# A nanobody against the gliding motility lipoprotein GldH

The site considered here on the gliding motility lipoprotein GldH, from Cytophagales, mixes hydrophobic side chains with acidic and basic ones across its strands and loops. A binder must cover the nonpolar surface while offsetting the cost of taking water away from the neighbouring charges.

Target sequence: MNNKQKLVKFLKKSLTISSMLVLSVWVLSCDSNAIFKSYEDLKETNWYVKNIPSFTFEVKDETVPYNIYLLIRNASQYPYNNLYVTRYIYGPDGKQISNRLEEVTLFDPKTGKPLGEGLGDIWDHKVLSTRNYMFPKKGKYTIKLKQYMRQDPLPYVMSVGVSVEKPLPPKQ

Starting nanobody (VHH) sequence: QLQLVESGGGLVQAGGSMRLSCAASGSISNYPTGWHRQAPGKQRELVAAILGGITSYDDSVKGRFTISRDNTKNTVYLQMNSLKVEDTAVYYCARYEPFSVDKRYWGQGTQVTVSS

In silico complex, binder last:
């Protein structure tokens, strides 16, 4: 590769880095490691058992681990300290590869204080579901979330979602 | 980049009323949106917030202030009644990024001065 070809290749990388730098400044706030982040707003802040939000994303590199987070938004009027969610994962072939009942703590059970990031009476929670998850192959995966509380509809759940992220580099 | 422009501030006598508006250059309909205020020498504090049917107010303004929004105009309002001298501050509109730590879009602010 001669010097002119190196220079052109370097300039193209520099222009691409500049464009991505501008875009990443806009997105860098919360999604810098995320390959996927999406949430569904629940109608009238009610989560029905039959409403099973579904999130489809592509895994392009199955050789690295990912952290899977549940995203929950609730209002202060939510009547419990916790939220039981069944999390399903479906592989690229459409078969279920994981089914887990998870407990999310929304309010401190001792003090009653909200544990999320607040805006008045609106609370956002990003809760680690699975650390260092290894997807078995490249392709499209689907995560589904089903509420598993004894109340249907479950009131004052405003949004539910998933974030799939590359982990931060190990601490040295 | 989302732009937020506040208007409607000014000078008002104690006991009076004022309505603030915040026009957004983009959608606010699915984003938590609110009003903050900052008095001289104090930290910026949340006054009111809205998302969907959920509203929230600081205790010092409950019953006197009303937050609302018009999603078709991408505009958030703060109706301020029974104004007090301690309500004097710069009022800022904000739109919050969902599930993001400390990422918020702010307006330039509008001064509200309540005279006795």
């Amino acid at each position: 590769m001669n010097n002119k070809q190196k220079l052109v290749k370097f300039l193209k990388k520099s222009l691409t880095i500049s464009s991505m730098l501008v875009l990443s400044v806009w997105v860098l706030s919360c999604d810098s490691n995320a390959i996927f982040k999406s949430y569904e707003d629940l109608k009238e802040t009610n989560w029905y058992v039959k409403n099973i939000p579904s999130f489809t994303f592509e895994v392009k590199d199955e050789t690295v681990p990912y952290n899977i987070y549940l995203l929950i938004r609730n209002a202060s009027q939510y009547p419990y300290n916790n939220l039981y969610v069944t999390r399903y994962i479906y592989g690229p072939d459409g078969k279920q590869i994981s089914n887990r009942l998870e407990e999310v703590t929304l309010f401190d059970p001792k003090t009653g204080k909200p544990l999320g990031e607040g805006l008045g009476d609106i609370w956002d929670h990003k809760v680690l579901s699975t650390r260092n998850y290894m997807f078995p192959k490249k392709g499209k995966y689907t995560i589904k979330l089903k509420q598993y509380m004894r109340q249907d509809p479950l009131p004052y759940v405003m949004s539910v979602g998933v974030s799939v992220e590359k982990p931060l580099p190990p601490k040295q | 980049q989302l732009q937020l422009v506040e208007s409607g501030g000014g000078l008002v006598q104690a006991g009076g009323s004022m309505r603030l508006s915040c026009a957004a250059s983009g959608s606010i309909s699915n984003y938590p949106t609110g009003w903050h205020r900052q008095a001289p020498g104090k930290q910026r504090e949340l006054v009111a917030a809205i998302l969907g049917g959920i509203t929230s107010y600081d205790d010092s303004v409950k019953g006197r202030f009303t937050i609302s929004r018009d999603n078709t105009k991408n505009t958030v309002y703060l109706q301020m009644n029974s104004l007090k001298v301690e309500d004097t501050a710069v009022y800022y509109c904000a739109r919050y990024e969902p599930f993001s730590v400390d990422k918020r879009y702010w307006g330039q602010g509008t001064q509200v001065t309540v005279s006795s």

Residues are numbered sequentially along each chain, not by an antibody scheme. All structures and outcomes are computed: each mutant is judged on its predicted interface, and none on an experiment.

## The CDR loops and the target's Leu119–Ile122 segment

The first mutant combines Pro32 to Tyr in CDR1, Ser56 to Thr in CDR2 and Phe99 to Asn in CDR3, and predicted binding is greatly reduced. In the starting design, Pro32 rests against target Arg73 and Leu119, Ser56 hydrogen-bonds to target Asp121, and Phe99 lies among target Tyr39, Leu71, Ile72, Arg73 and Asp124. The mutant cannot be placed reliably, and no one swap can be blamed.

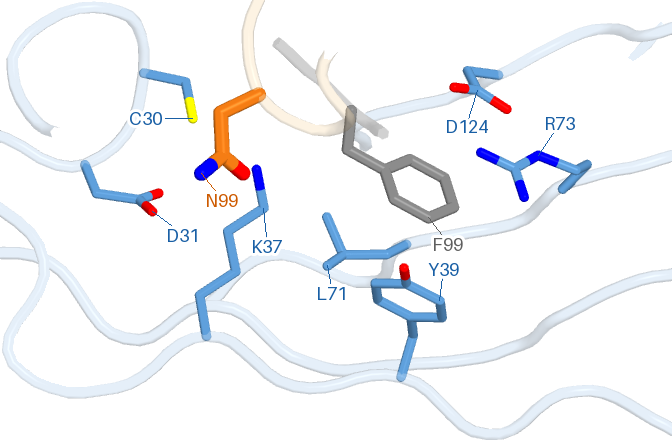
Phe99 to Asn, laid onto the earlier pose near target Tyr39, Leu71 and Arg73, with the old side chain gray, the new one orange and target residues blue. These views use one predicted model apiece and draw its polar contacts as dashes; some don't hold up in repeat predictions, and the text doesn't count them.

Changing Pro32 to Val, Ile54 to Val and Ser56 to Thr gives a poorer predicted binder than the starting design. Ile54, in CDR2, normally meets target Ala75, Tyr156 and Met158. A shorter side chain may cover this patch less well, but the mutant's position is uncertain and the swaps are not separated.

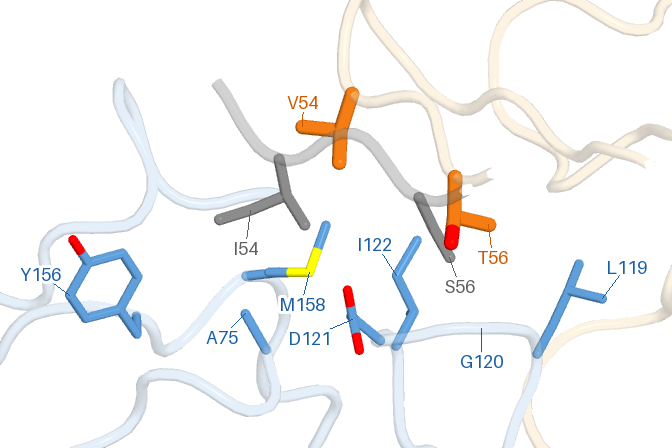
Ile54 to Val and Ser56 to Thr, with target Ala75, Asp121, Tyr156 and Met158.

With Gly52 to Ala in CDR2, predicted binding is improved. Glycine has no consistent partner, whereas alanine grazes target Thr45 and Met158. So light a contact suggests that the methyl group may also help by restricting the loop's flexibility. This mutant becomes the best design so far.

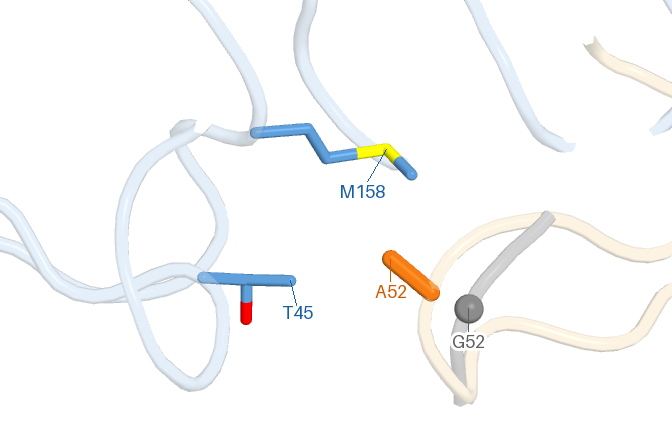
Gly52 to Ala beside target Thr45 and Met158.

Asn30 to Gly in CDR1, Ala52 back to Gly and Ser56 to Thr together cause a large predicted loss. Position 30 remains at the fringe of target Tyr39, Asp41 and Arg73, while position 52 gives up its light contacts. Thr56 keeps a hydrogen bond to target Asp121 but lacks serine's bond to that residue's backbone. Undoing the alanine probably contributes, although the other swaps may too.

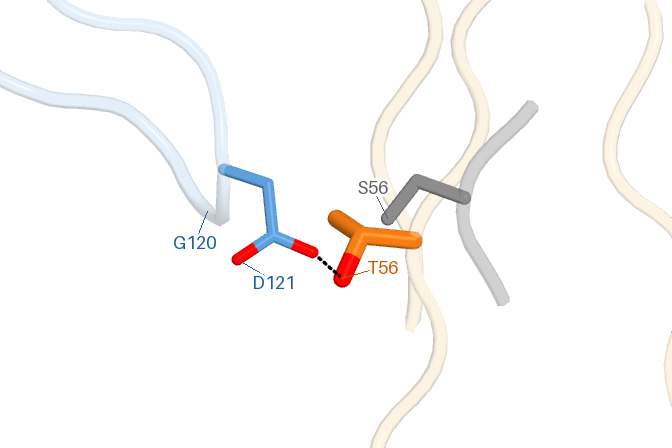
Ser56 to Thr beside target Gly120 and Asp121.

Ser56 to Lys, alone, scores far below the best design so far. Serine fits against target Gly120 and Asp121, hydrogen-bonding to the latter's side chain and backbone. Lysine might seem a natural partner for aspartate, yet no dependable complex emerges. This loop probably suits a short hydroxyl side chain better than a long, charged one.

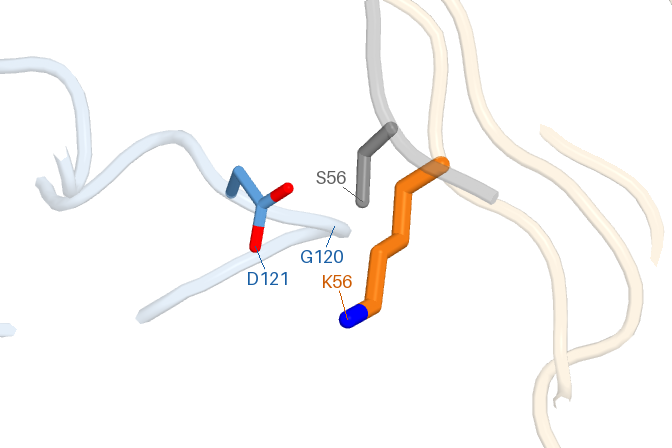
Ser56 to Lys, with target Gly120 and Asp121.

Ala49 to Tyr in CDR2 is predicted to diminish binding sharply. The alanine methyl sits against target Leu119, and the tyrosine mutant has no well-defined placement. A plausible reading is that the ring takes up space that the target's leucine needs.

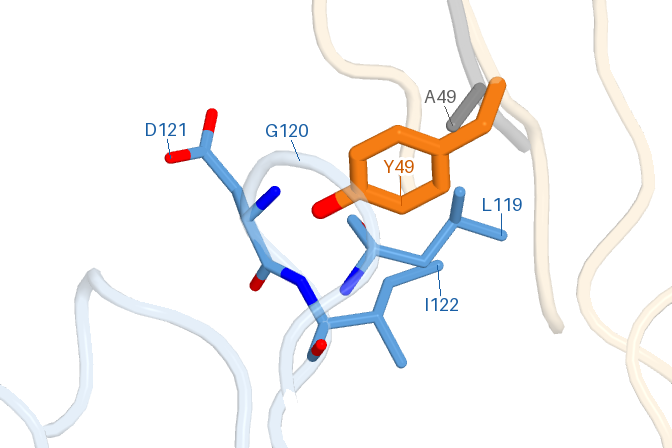
Ala49 to Tyr, laid onto the earlier pose beside target Leu119 through Ile122.

## Nonpolar contacts on the target's strands

Phe99 to Leu reduces predicted binding. Phenylalanine spans target Tyr39, Leu71, Ile72, Arg73, Asp124 and His125, while its backbone hydrogen-bonds to target Lys37 and Asp124. Leucine instead lies against target His125 and Lys126, with a backbone bond to Glu117. Binder Pro98 trades target Tyr39 for Asp124, and framework Leu46 leaves target Leu119. Hydrophobicity alone seems insufficient to hold CDR3 in place.

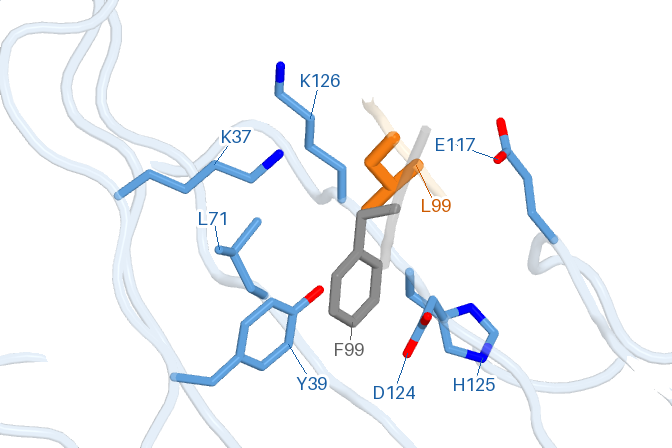
Phe99 to Leu, with the old binder laid onto the new pose near target Tyr39, Glu117, His125 and Lys126.

The CDR2 swap Leu51 to Val yields a poorer predicted binder. Leucine reaches target Arg73, Ile122 and Met158, but valine misses the methionine. Binder Pro32 also loses target Arg73, and binder Ile54 loses target Ala75 and Tyr156, suggesting that leucine's extra length helps to seat its neighbours.

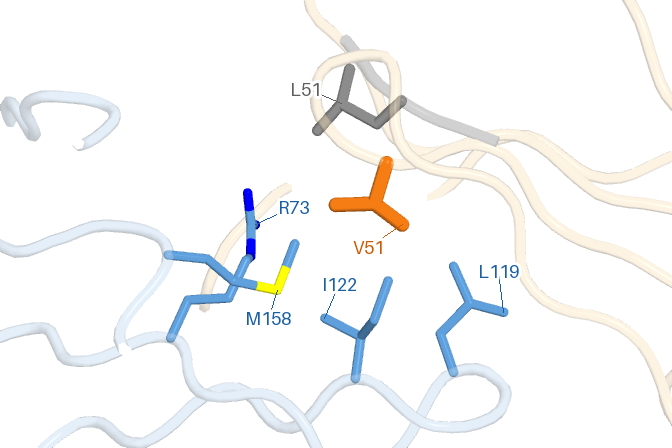
Leu51 to Val, with the old binder laid onto the new pose near target Arg73, Ile122 and Met158.

Phe99 to Ile brings a large predicted loss. The broad contacts and backbone hydrogen bonds of phenylalanine give way to a complex too uncertain to interpret. Isoleucine, branched close to the backbone, is presumably a poor substitute for a flat ring.

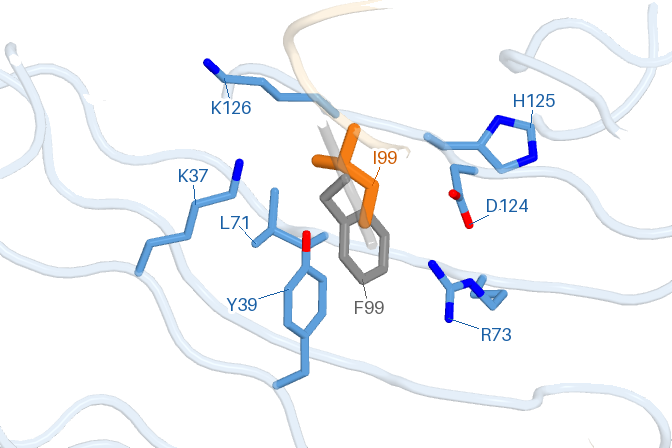
Phe99 to Ile among target Tyr39, Leu71, Arg73 and Asp124.

Phe99 to Asn, now on its own, scores below the best design so far. The binder shifts, and a hydrogen bond to target Tyr39 replaces the whole set of phenylalanine contacts. A small amide apparently cannot compensate for the surface that the ring buries.

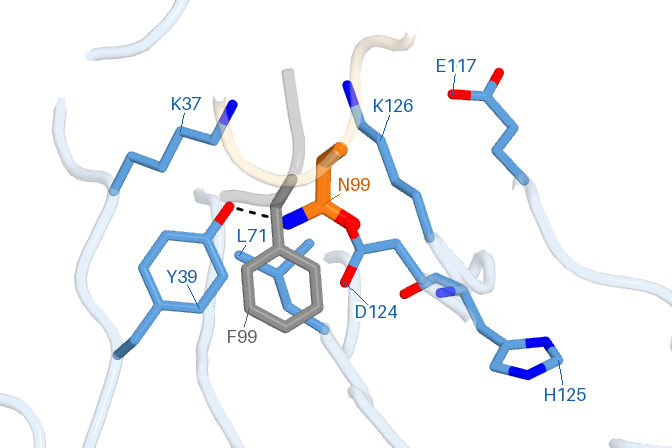
Phe99 to Asn, with the old binder laid onto the new pose near target Lys37, Tyr39 and Asp124.

With Ala49 to Phe, predicted binding is greatly reduced. Where alanine meets target Leu119, phenylalanine gives no trustworthy arrangement. Because tyrosine behaves likewise, ring size is a likelier cause than the tyrosine hydroxyl.

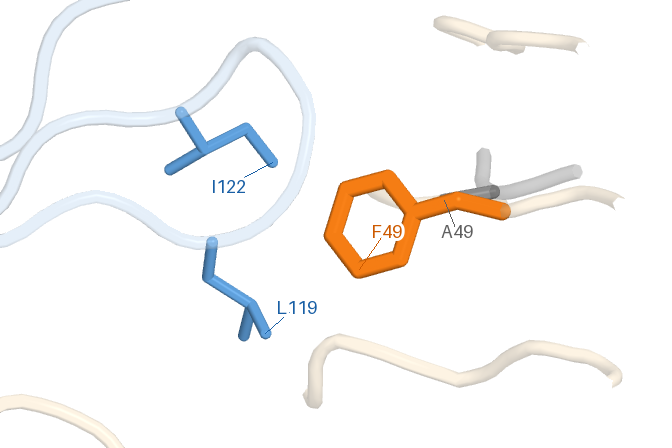
Ala49 to Phe beside target Leu119 and Ile122.

## CDR3, CDR1 and the target's charged residues

Tyr96 to Lys in CDR3 is predicted to boost binding strongly. Tyrosine contacts only target Leu119, whereas lysine runs along Glu117, Gly118 and Leu119 and forms a salt bridge with target Asp124. Its hydrocarbon stem and charged tip appear to suit a leucine flanked by acids. As the binder shifts, its Arg104 gains a hydrogen bond to the backbone of target Gly118. There are possible costs: binder Asp102 nears the like-charged target Glu117, binder Leu46 leaves target Leu119, and binder Ser56 loses its bond to the target Asp121 side chain. Lys96 joins Ala52 in the best design so far.

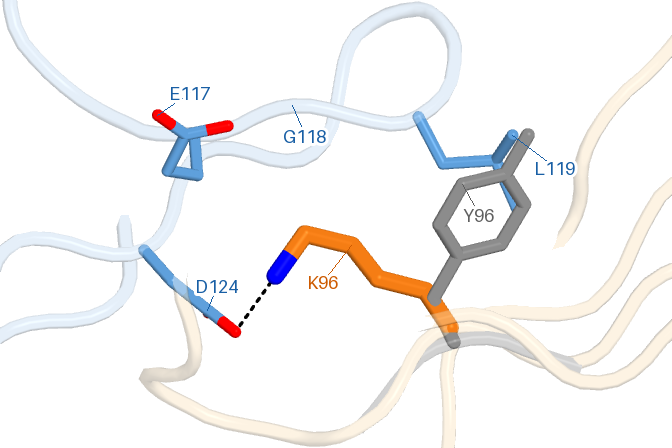
Tyr96 to Lys, with the old binder laid onto the new pose near target Glu117, Gly118, Leu119 and Asp124.

A mutant carrying Pro32 to Val, Lys96 to Arg and Val101 to Ser is a much poorer predicted binder. Arg96 keeps the salt bridge to target Asp124 but approaches the positive target Arg73. Val32 loses that arginine contact, and CDR3 position 101 still only brushes target Glu117. In the shifted complex, binder Leu46 and Ser56 recover their earlier contacts, while binder Leu51 loses target Ile122. Repulsion and looser packing may both contribute, but no swap is isolated.

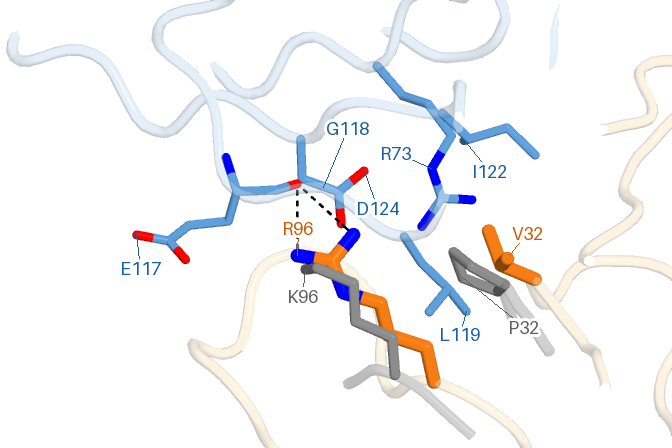
Lys96 to Arg and Pro32 to Val, with target Arg73, Glu117, Leu119 and Asp124.

Ser100 to Trp in CDR3 diminishes predicted binding markedly. Serine only skims target Lys37 and Glu117, while tryptophan presses against Lys37 and Leu71. The binder moves, and its Phe99 loses both the backbone bond to target Lys37 and the contact with His125. The added bulk seems to gain surface at its neighbour's expense.

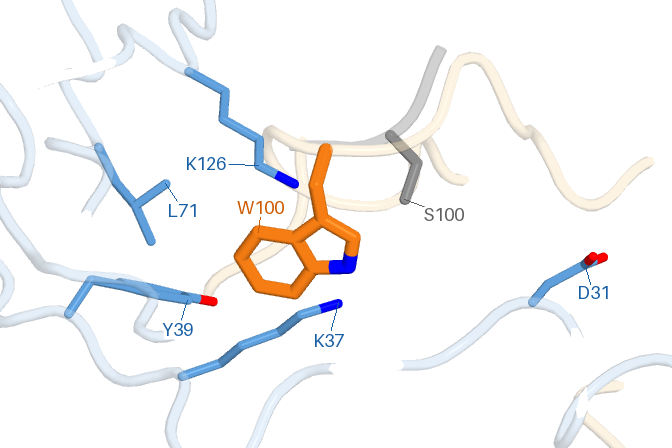
Ser100 to Trp near target Lys37, Tyr39 and Leu71.

Arg104 to Tyr in CDR3 leaves predicted binding essentially unchanged. Either residue hydrogen-bonds to the backbone of target Gly118. A shift brings binder Val101 against target Glu117 and takes binder Asp102 away from it, but breaks the bridge from binder Lys96 to target Asp124. These effects may cancel, and Arg104 is retained.

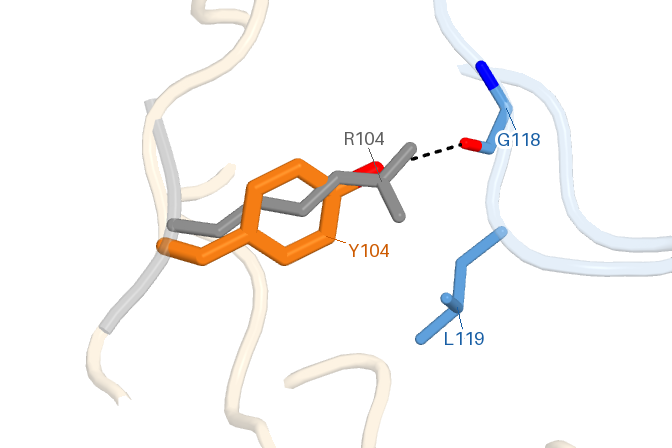
Arg104 to Tyr beside target Gly118 and Leu119.

Asn30 to Arg in CDR1, with Arg95 to Tyr and Glu97 to Arg in CDR3, produces a predicted gain. Arg30 keeps asparagine's backbone hydrogen bond to target Arg73, and it also lies against target Tyr39, bonds to that residue's backbone and forms a salt bridge with target Asp41. Position 95 has no lasting target contact before or after, and Arg97 only grazes target Asp31 and Asp124, where glutamate grazed the latter. The binder shifts: its Arg104 meets target Leu119, its Asp102 leaves target Glu117, its Phe99 loses target His125, and its Lys96 pairs with target Glu117 in place of Asp124. The new Arg30 contacts are suggestive, but the gain belongs to the swaps jointly, and all are kept.

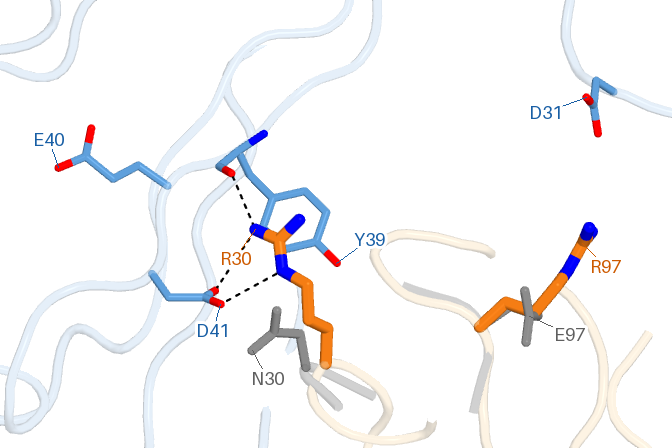
Asn30 to Arg and Glu97 to Arg, with target Asp31, Tyr39, Glu40 and Asp41.

## The interface as a whole

The best design overall carries Arg30, Ala52, Tyr95, Lys96 and Arg97. It is a far better predicted binder than the starting nanobody, and its interface is modelled with confidence.

Final sequence: QLQLVESGGGLVQAGGSMRLSCAASGSISRYPTGWHRQAPGKQRELVAAILAGITSYDDSVKGRFTISRDNTKNTVYLQMNSLKVEDTAVYYCAYKRPFSVDKRYWGQGTQVTVSS

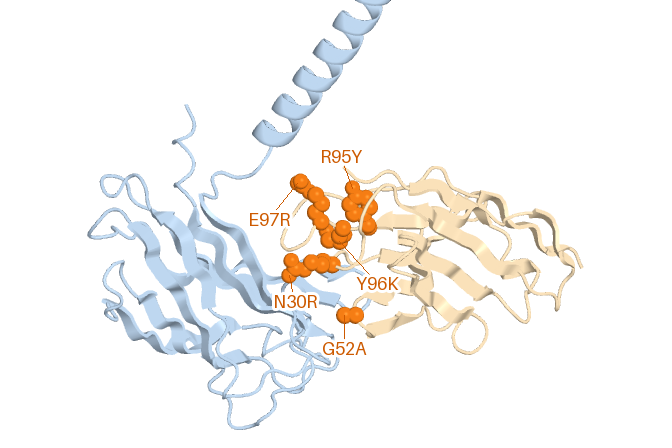
The final complex, with the target pale blue, the binder pale orange and side chains that differ from the start as orange spheres.

The predictions favor a closely fitted nonpolar centre. Binder position 99 calls for phenylalanine against target Tyr39, Leu71 and Arg73, since leucine, isoleucine and asparagine all fall short. Binder Pro32, Leu51 and Ile54 cover the surface around target Arg73, Ile122 and Met158, with leucine preferred to valine at 51. Small residues suit the other CDR2 contacts: alanine at 49 against target Leu119, alanine over glycine at 52, and serine at 56 beside target Asp121.

Around this centre, the predictions favor positive side chains that reach the target's acids: lysine at binder position 96 near target Glu117 and Asp124 and, less certainly, arginine at 30 near target Asp41. They disfavor aromatic rings at 49, lysine at 56 and tryptophan at 100. Arginine at 96, threonine at 56 and replacements of Pro32 also warrant caution, although they appear only alongside other swaps.